# Substitutions in a minibinder against staphylococcal immunodominant antigen B

Target, immunodominant antigen B from Staphylococcus: MQLTFFTKSDSVSKSTFKKAHTSNEIIEDGKLGNNDGTYVKYATNNGFYTAFFDQNDNLMEITIGQ

Starting binder: SPIVFRITSKNKKILLLIARAVRSPGKVKAIKESGGAIELVVPESALPELFEAISELLAENPDIDDDDVTLTPEEEEEFEEILEEGEEED

Predicted starting complex, target first:
Amino acid sequence: MQLTFFTKSDSVSKSTFKKAHTSNEIIEDGKLGNNDGTYVKYATNNGFYTAFFDQNDNLMEITIGQ
Amino acid sequence: SPIVFRITSKNKKILLLIARAVRSPGKVKAIKESGGAIELVVPESALPELFEAISELLAENPDIDDDDVTLTPEEEEEFEEILEEGEEED
């Protein structure tokens, strides 16, 4: 099961997001294909969440899964 | 400044479960959105806790999938009550 959260407004920058999430372990930090942006995958106690950032480093999507 | 997310699902039970999960602490507001979606208004400081809570919710409910699931009339009433609480705090 995977849930997707889409941002509706101007959102948080990648640098600000990473500073706010230092308490969670980064499992993966990479680039999306075709110059679509970047992503950072974080561990939780019960699964994972992945933050997706556009080409301007603004948060566009969060997915949460196991 | 809070971040606003839009969430939708064919499985409406998951939307109710999310609304229940954010109701109690009062930090995150769940607001009704058009098309059967919900909106979460989240303080930046609450993002890690929110995502942890939703991750736990999924782990506690392994039978939930992305199939079409509708709410019973009783569940629909509860869902509306929770969403009205989020709007009234504006």
């Amino acid at each position: 099961m995977q849930l997707t959260f889409f941002t509706k407004s101007d959102s948080v920058s990648k640098s600000t997001f990473k500073k706010a999430h230092t308490s969670n372990e980064i499992i993966e930090d990479g680039k999306l294909g075709n110059n679509d942006g970047t992503y950072v995958k974080y561990a939780t106690n019960n699964g994972f969440y992945t933050a997706f950032f556009d080409q301007n480093d603004n948060l566009m999507e969060i997915t949460i899964g196991q | 400044s809070p971040i606003v997310f839009r969430i939708t699902s064919k499985n409406k039970k998951i939307l109710l479960l999310i609304a229940r999960a954010v109701r109690s602490p009062g930090k995150v507001k769940a607001i009704k959105e058009s098309g059967g979606a919900i909106e979460l208004v989240v303080p930046e400081s609450a993002l890690p806790e929110l995502f942890e809570a939703i991750s736990e919710l999924l782990a506690e409910n392994p039978d939930i999938d992305d199939d079409d699931v509708t709410l019973t009339p009783e569940e629909e009433e509860e869902f509306e009550e929770i969403l009205e609480e989020g709007e009234e705090e504006d």

All structures and effects described here are model predictions, untested by experiment.

## The binder's central phenylalanines and surrounding positions

Step 1 combined Leu47→Phe, Phe51→Leu and Ala59→Arg in helix 2. Leu47 had touched target Phe17, Ala59 target Asn46, and Phe51 target Phe17, His21, Tyr49, Ile62 and Ile64. The mutant was classified as affinity-reducing by prediction. Phe47 reached target Leu59 and Ile62, and Arg59 hydrogen-bonded to Asn46, but the smaller Leu51 lost Phe17 and His21, perhaps underfilling this largely hydrophobic patch.

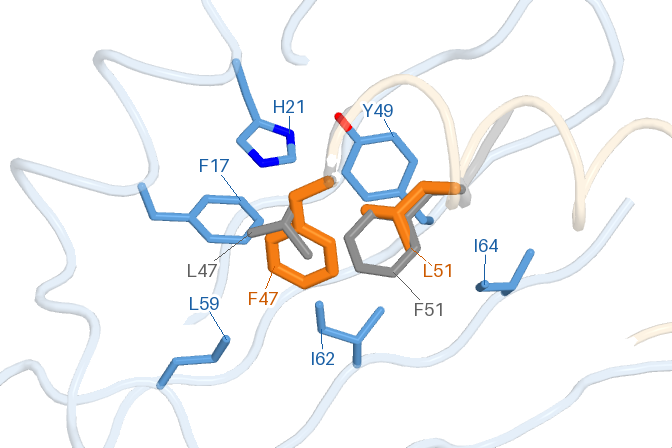
Phe51→Leu and Leu47→Phe, with old side chains gray, new ones orange, and target Phe17, His21, Tyr49, Leu59, Ile62 and Ile64 blue. These views use one predicted model apiece and draw its polar contacts as dashes; the description keeps to bonds found in a majority of the models.

Step 2 introduced Phe5→Tyr (strand 1), Glu56→Lys (helix 2) and Asp65→Tyr (loop). Phe5 had rested against target Phe5, Thr7, Leu59 and Ile62, Glu56 against Asn46, and Asp65 lightly against Met1. The variant was predicted to bind worse than the parent sequence. Lys56 kept its contact and Tyr65 met target Met1 and Gln2, but Tyr5 lost Thr7 and Leu59. Its hydroxyl may have suited these mostly nonpolar surroundings poorly.

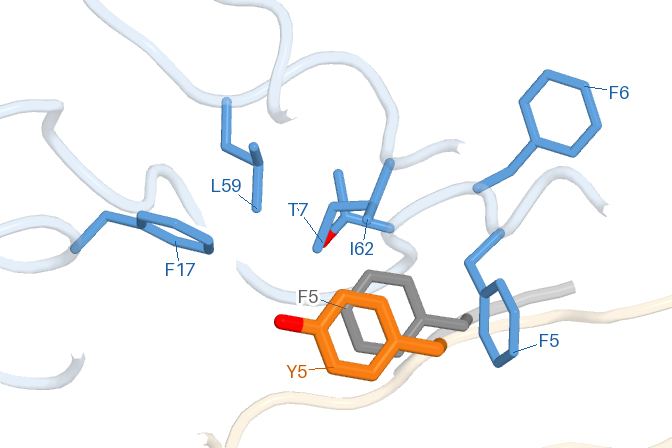
Phe5→Tyr beside target Phe5, Thr7, Leu59 and Ile62.

Step 3 made Ile7→Ala (strand 1), Ser55→Ala and Leu58→Ile (helix 2). Ile7 had contacted target Phe5, Ser55 had hydrogen-bonded to Thr44 and the Gly47 backbone, and Leu58 had touched Leu3 and Ile64. Computed binding strength seemed level with the parent sequence, which was retained. Ala7 kept its contact, Ala55 lost the hydrogen bonds, and Ile58 added target Met1, so gains and losses may have balanced.

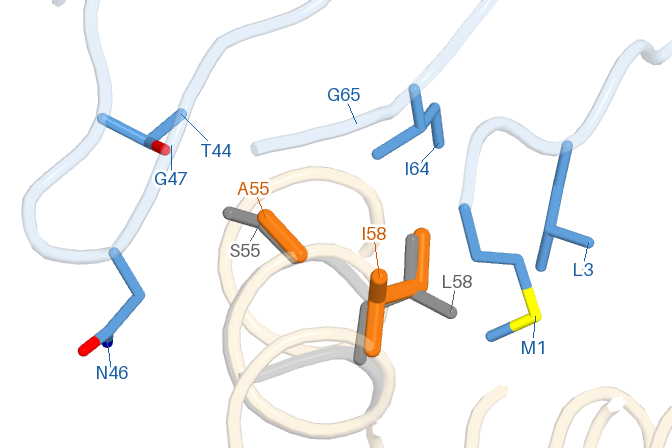
Leu58→Ile and Ser55→Ala near target Met1, Leu3, Thr44 and Ile64.

Step 4 combined Ile14→Leu (helix 1), Glu39→Leu (strand 3) and Phe51→Trp. Ile14 had covered target Met1 and Leu3, Glu39 had salt-bridged Lys8, and Phe51 had filled the hydrophobic patch. The predicted classification was affinity-reducing. Neither leucine held a contact, and Trp51 hydrogen-bonded to target His21 but lost Phe17. The binder shifted and lost backbone hydrogen bonds from strand 1, possibly displaced by the larger ring.

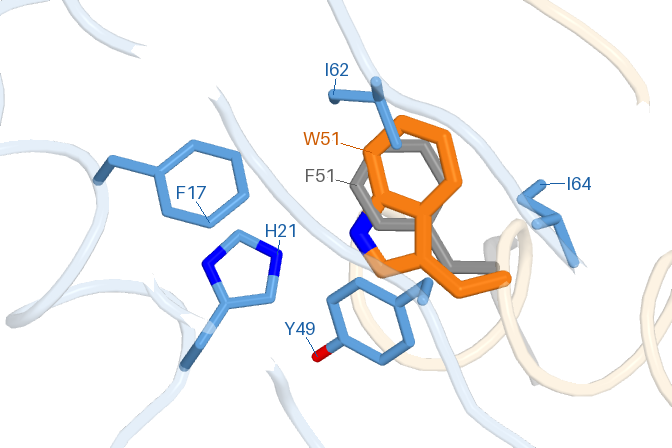
Phe51→Trp among target Phe17, His21, Tyr49, Ile62 and Ile64.

Step 5 introduced Glu33→Tyr (loop), Leu47→Val and Glu52→Ile (helix 2). Glu33 had salt-bridged target Lys8, Leu47 had touched Phe17, and Glu52 had hydrogen-bonded to Asn45. This variant was also expected to bind worse. Tyr33 made no lasting contact, while Val47 and Ile52 only grazed the target. Removing polar interactions without adding packing was the likely cost. The starting design remained the parent sequence.

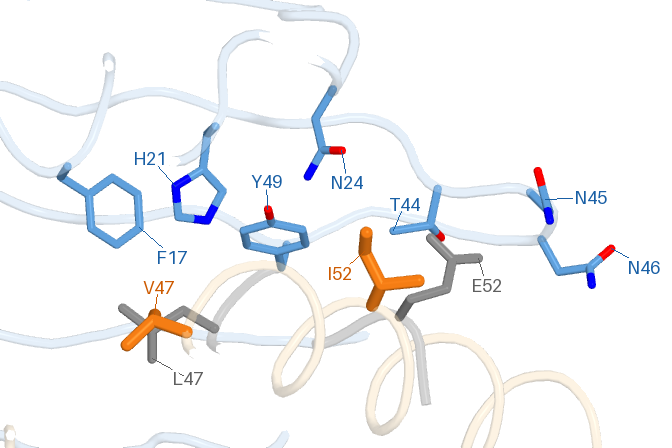
Glu52→Ile and Leu47→Val near target Phe17, His21, Thr44 and Asn45.

## Strand 1 and the helical face

Step 6 made Arg6→Glu alone. In strand 1, Arg6 had paired its backbone with target Phe6 and lain against Lys8. Predicted binding strength was higher than for the parent sequence, and the substitution was carried forward. Glu6 kept the pairing and salt-bridged target Lys8, while binder Glu33 lost its own bridge. Replacing like charges with an attractive pair probably explained the gain.

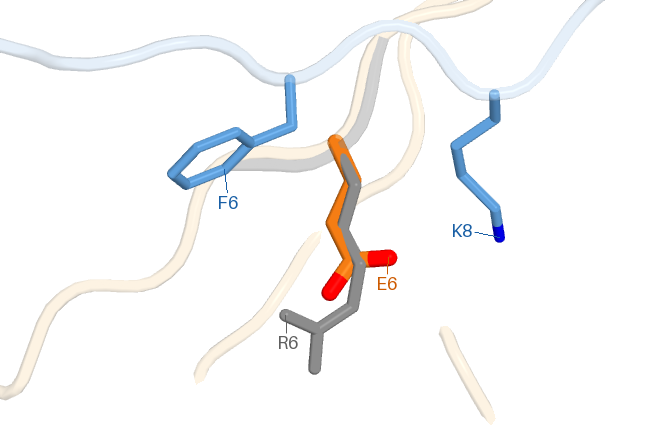
Arg6→Glu beside target Phe6 and Lys8.

Step 7 combined Ile18→Val (helix 1), Leu47→Thr and Glu56→Asp. In the parent sequence, Ile18 had touched target Leu3 and Phe5, Leu47 had brushed His21, and Glu56 had rested on Asn46. The mutant was predicted to be affinity-enhancing, and all three were adopted. Val18 only skimmed target Leu3, but Thr47 hydrogen-bonded to His21 and Asp56 to Asn46. Short polar side chains may have matched these partners better.

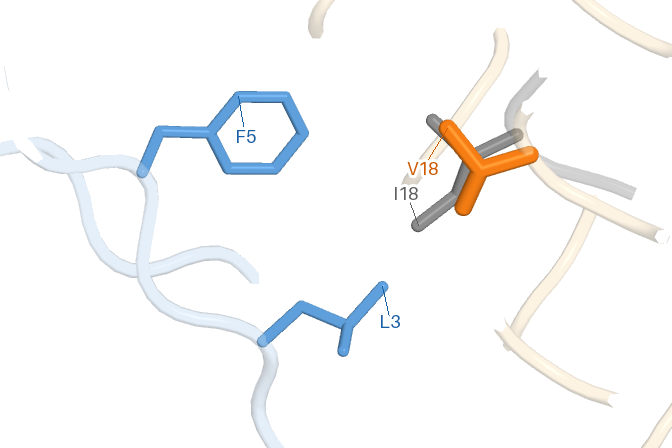
Ile18→Val near target Leu3 and Phe5.

Step 8 introduced Ile3→Phe (strand 1), Ser55→Phe and Ile64→Phe (loop). Ile3 had touched target Val12, Ser55 had hydrogen-bonded to Thr44, and binder Ile64 had grazed Met1. The variant was modelled as binding far worse. Phe3 added target Phe17, Phe64 met Met1, and Phe55 exchanged Thr44 for Asn46, Gly47 and Ile64 through Gln66. Binder Phe51 lost target Phe17, suggesting that the added bulk disturbed the fit.

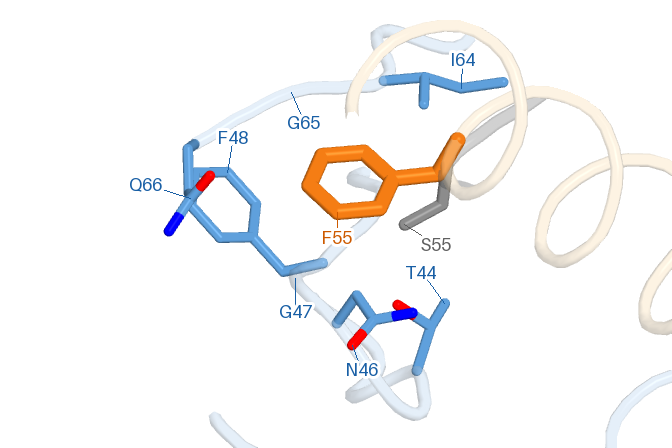
Ser55→Phe against target Thr44, Asn46, Gly47, Ile64, Gly65 and Gln66.

Step 9 made Thr8→Arg at a strand 1 position with no persistent target contact. Computed binding strength stayed about level, and the parent sequence was kept. Arg8 likewise engaged nothing, which probably explained the indifference.

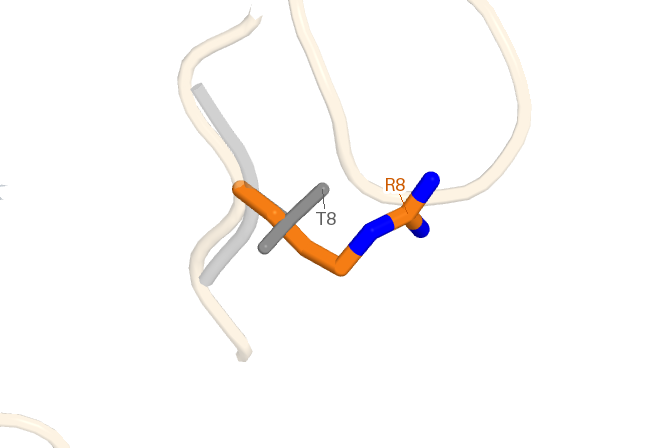
Thr8→Arg, with no target residue close enough to show.

## Helix 2 and the following loop

Step 10 made Thr47→Val alone, at the residue that had hydrogen-bonded to target His21. The prediction classed it as affinity-reducing. Val47 contacted target Phe17 and His21, while binder Phe51 lost both, along with Ile64. Valine resembles threonine in shape but lacks its hydroxyl, so the hydrogen bond probably helped to seat the helix.

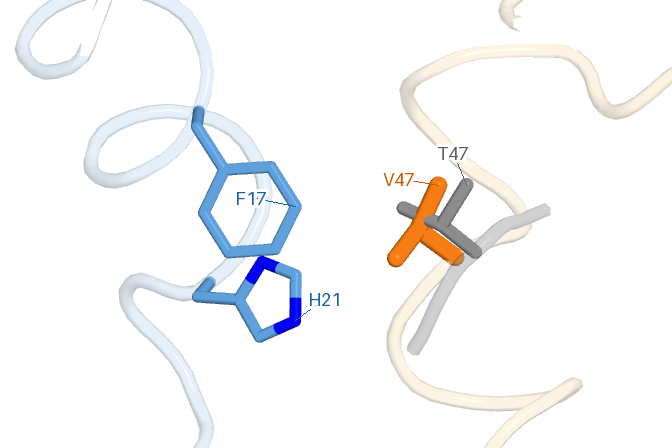
Thr47→Val beside target Phe17 and His21.

Step 11 combined Glu44→Leu, Pro48→Ser and Ser55→Ala in helix 2. Glu44 had brushed target Val12, Thr16, Phe17 and Ala20, Pro48 had touched His21, and Ser55 had hydrogen-bonded to Thr44. The variant was predicted to bind better and became the parent sequence. Leu44 settled onto target Val12 and Ala20, Ser48 kept His21, and Ala55 made only light contacts. Binder Glu52 moved from target Asn45 to Asn24. Leucine plausibly suited the nonpolar surface better than glutamate, although its contribution was not isolated.

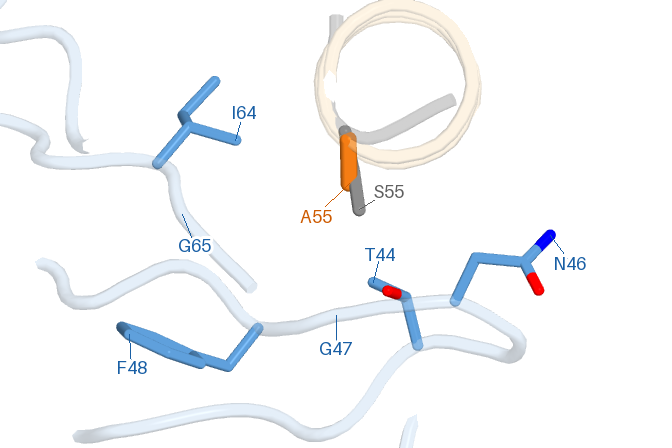
Ser55→Ala near target Thr44, Asn46, Gly47, Ile64 and Gly65.

Step 12 made Asp63→Glu at a loop residue without a stable target contact. Expected binding strength was level with the parent sequence, which was retained. Glu63 preserved the charge and also stayed clear of the target, consistent with little effect.

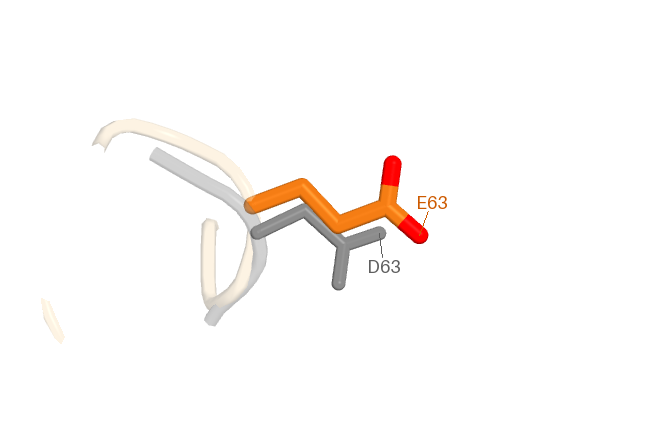
Asp63→Glu, with no target residue within drawing range.

Step 13 made Glu52→Gly alone. Glu52 had hydrogen-bonded to target Asn24 and leaned on Thr44. The computed classification was affinity-reducing. Gly52 scarcely reached target Thr44 and Tyr49, and binder Phe51 lost Phe17 and His21. As with isoleucine here, a polar link was probably missed, and glycine may also have loosened the helix.

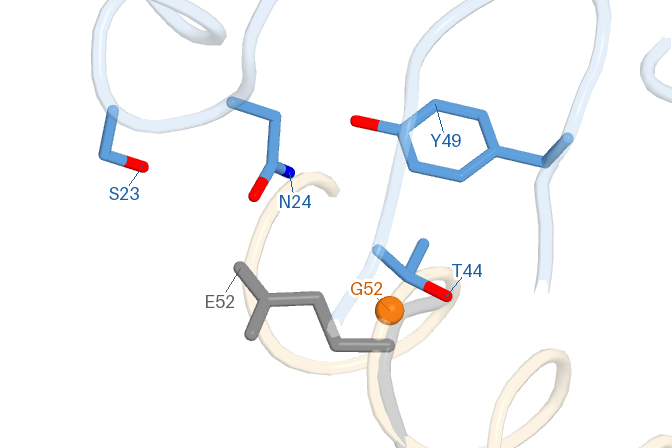
Glu52→Gly near target Asn24, Thr44 and Tyr49.

## The strand pairing and adjoining hydrophobic contacts

Step 14 introduced Val4→Leu, Glu6→Gln and Ile7→Gln in strand 1. Val4 had formed backbone hydrogen bonds to target Lys8 and Ser9, Glu6 had salt-bridged Lys8, and Ile7 had touched Leu3 and Phe5. The variant was predicted to bind far worse. The backbone pairing survived, but Leu4 lost the Ser9 bond, Gln6 the salt bridge, and Gln7 the Leu3 contact. Losing both charge attraction and nonpolar packing probably contributed.

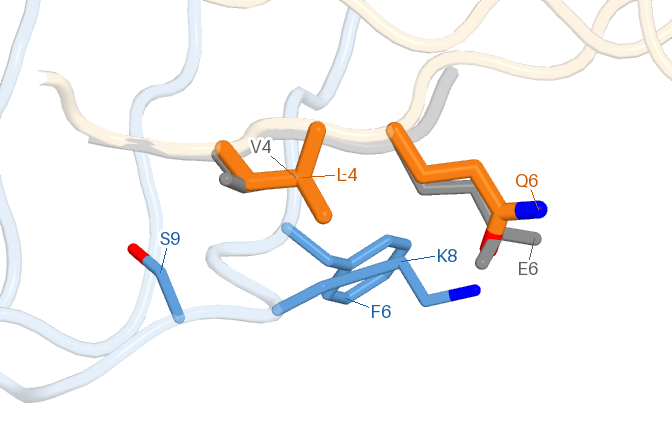
Val4→Leu and Glu6→Gln beside target Phe6, Lys8 and Ser9.

Step 15 combined Glu6→Tyr, Ile7→Leu and Ile14→Asn. Glu6 had paired with target Lys8, Ile7 with Leu3 and Phe5, and Ile14 with Met1 and Leu3. Modelled binding strength was lower than for the parent sequence. Leu7 preserved its contacts, but Asn14 lost target Met1, and neither Tyr6 nor binder Glu39 bridged to Lys8. The missing salt bridges were a likely cause.

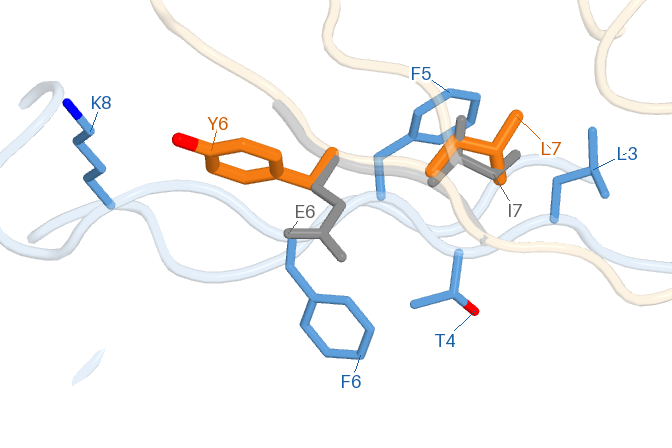
Glu6→Tyr and Ile7→Leu near target Leu3, Phe5, Phe6 and Lys8.

Step 16 made Glu6→Tyr, Leu44→Ile and Ala59→Pro. Glu6 had salt-bridged target Lys8, Leu44 had covered Val12 and Ala20, and Ala59 had touched Asn46 and hydrogen-bonded through its backbone to Gln66. The mutant was predicted to be strongly affinity-reducing. Ile44 added target Phe17, but Tyr6 lacked the salt bridge and Pro59 lost the Gln66 bond. Proline may also have distorted helix 2.

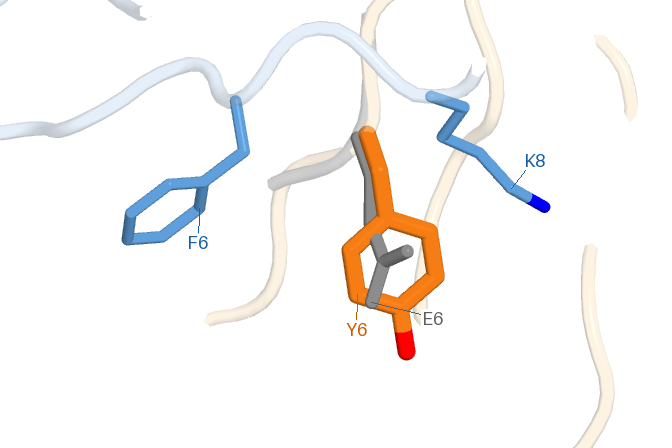
Glu6→Tyr beside target Phe6 and Lys8.

Step 17 introduced Glu6→Ile, Ile7→Arg and Phe51→Met. Glu6 had engaged target Lys8, Ile7 had touched Leu3 and Phe5, and Phe51 had spanned the hydrophobic patch. The variant was expected to bind worse. Arg7 kept its contacts and hydrogen-bonded to the target Thr4 backbone, but Ile6 lost Lys8, and Met51 lost Phe17 and His21. These losses apparently outweighed the new bond.

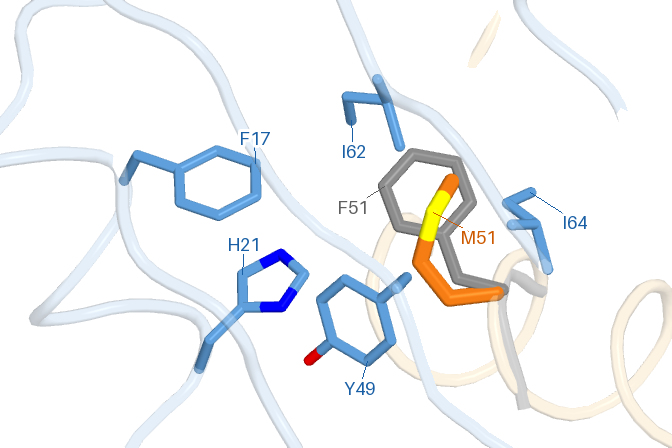
Phe51→Met among target Phe17, His21, Tyr49, Ile62 and Ile64.

Step 18 combined Glu6→Ile, Leu44→Met and Phe51→Met. Glu6 had bridged to target Lys8, Leu44 had touched Val12 and Ala20, and Phe51 had occupied the same patch. Predicted binding strength was far lower than for the parent sequence. The salt bridge and the contacts of position 51 with target Phe17 and His21 again disappeared, probably at a cost, and Met44 traded Ala20 for Thr16. The contacts did not clearly explain why the drop exceeded that in step 17.

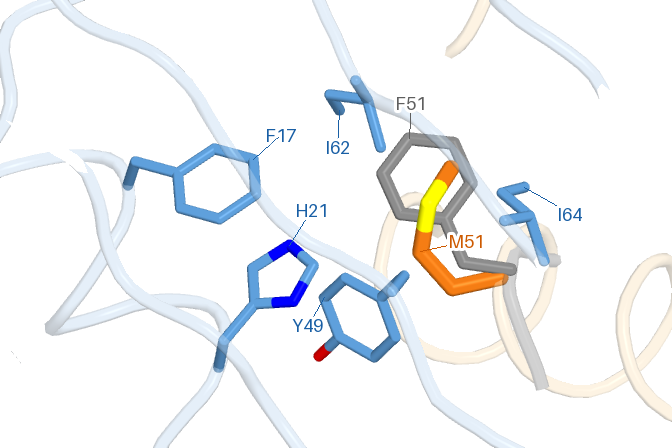
Phe51→Met in the step 18 variant, near target Phe17, His21, Tyr49, Ile62 and Ile64.

## The interface as a whole

The best design came from step 11 and was predicted to bind far better than the start, with a confidently modelled interface. It carried Arg6→Glu, Ile18→Val, Glu44→Leu, Leu47→Thr, Pro48→Ser, Ser55→Ala and Glu56→Asp.

Final binder: SPIVFEITSKNKKILLLVARAVRSPGKVKAIKESGGAIELVVPLSATSELFEAIADLLAENPDIDDDDVTLTPEEEEEFEEILEEGEEED

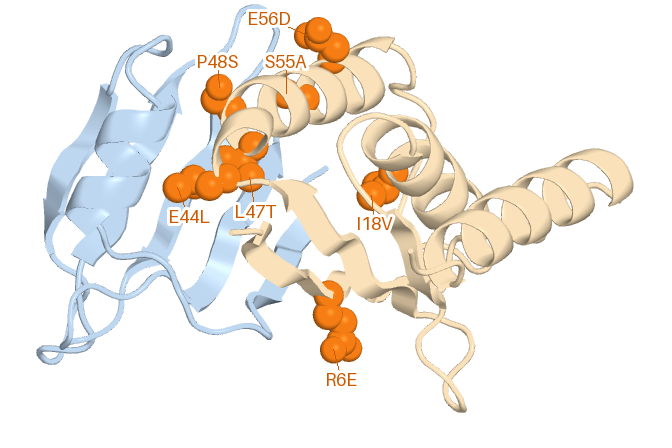
The final complex, with the target pale blue, the binder pale orange, and side chains differing from the start as orange spheres.

The predictions favored a binder strand paired through positions 4 and 6 with target Lys8 and Phe6, and an acidic side chain at position 6 facing Lys8. They favored phenylalanine at binder positions 5 and 51 over the target's hydrophobic face, although replacements there were tried only in combination. Aliphatic residues at binder positions 7, 14, 44, 54 and 58 extended this packing.

Along helix 2, the models preferred hydrogen-bonding side chains: binder Thr47 for target His21, Glu52 for Asn24 and, less certainly, Asp56 for Asn46. Serine or alanine was accommodated at position 55, and the single substitutions at positions 8 and 63 mattered little. The predictions disfavored losing the charge at 6 or the polar groups at 47 and 52, and, on evidence from combined substitutions, resizing the side chain at 51, adding bulk at 55 or placing proline at 59.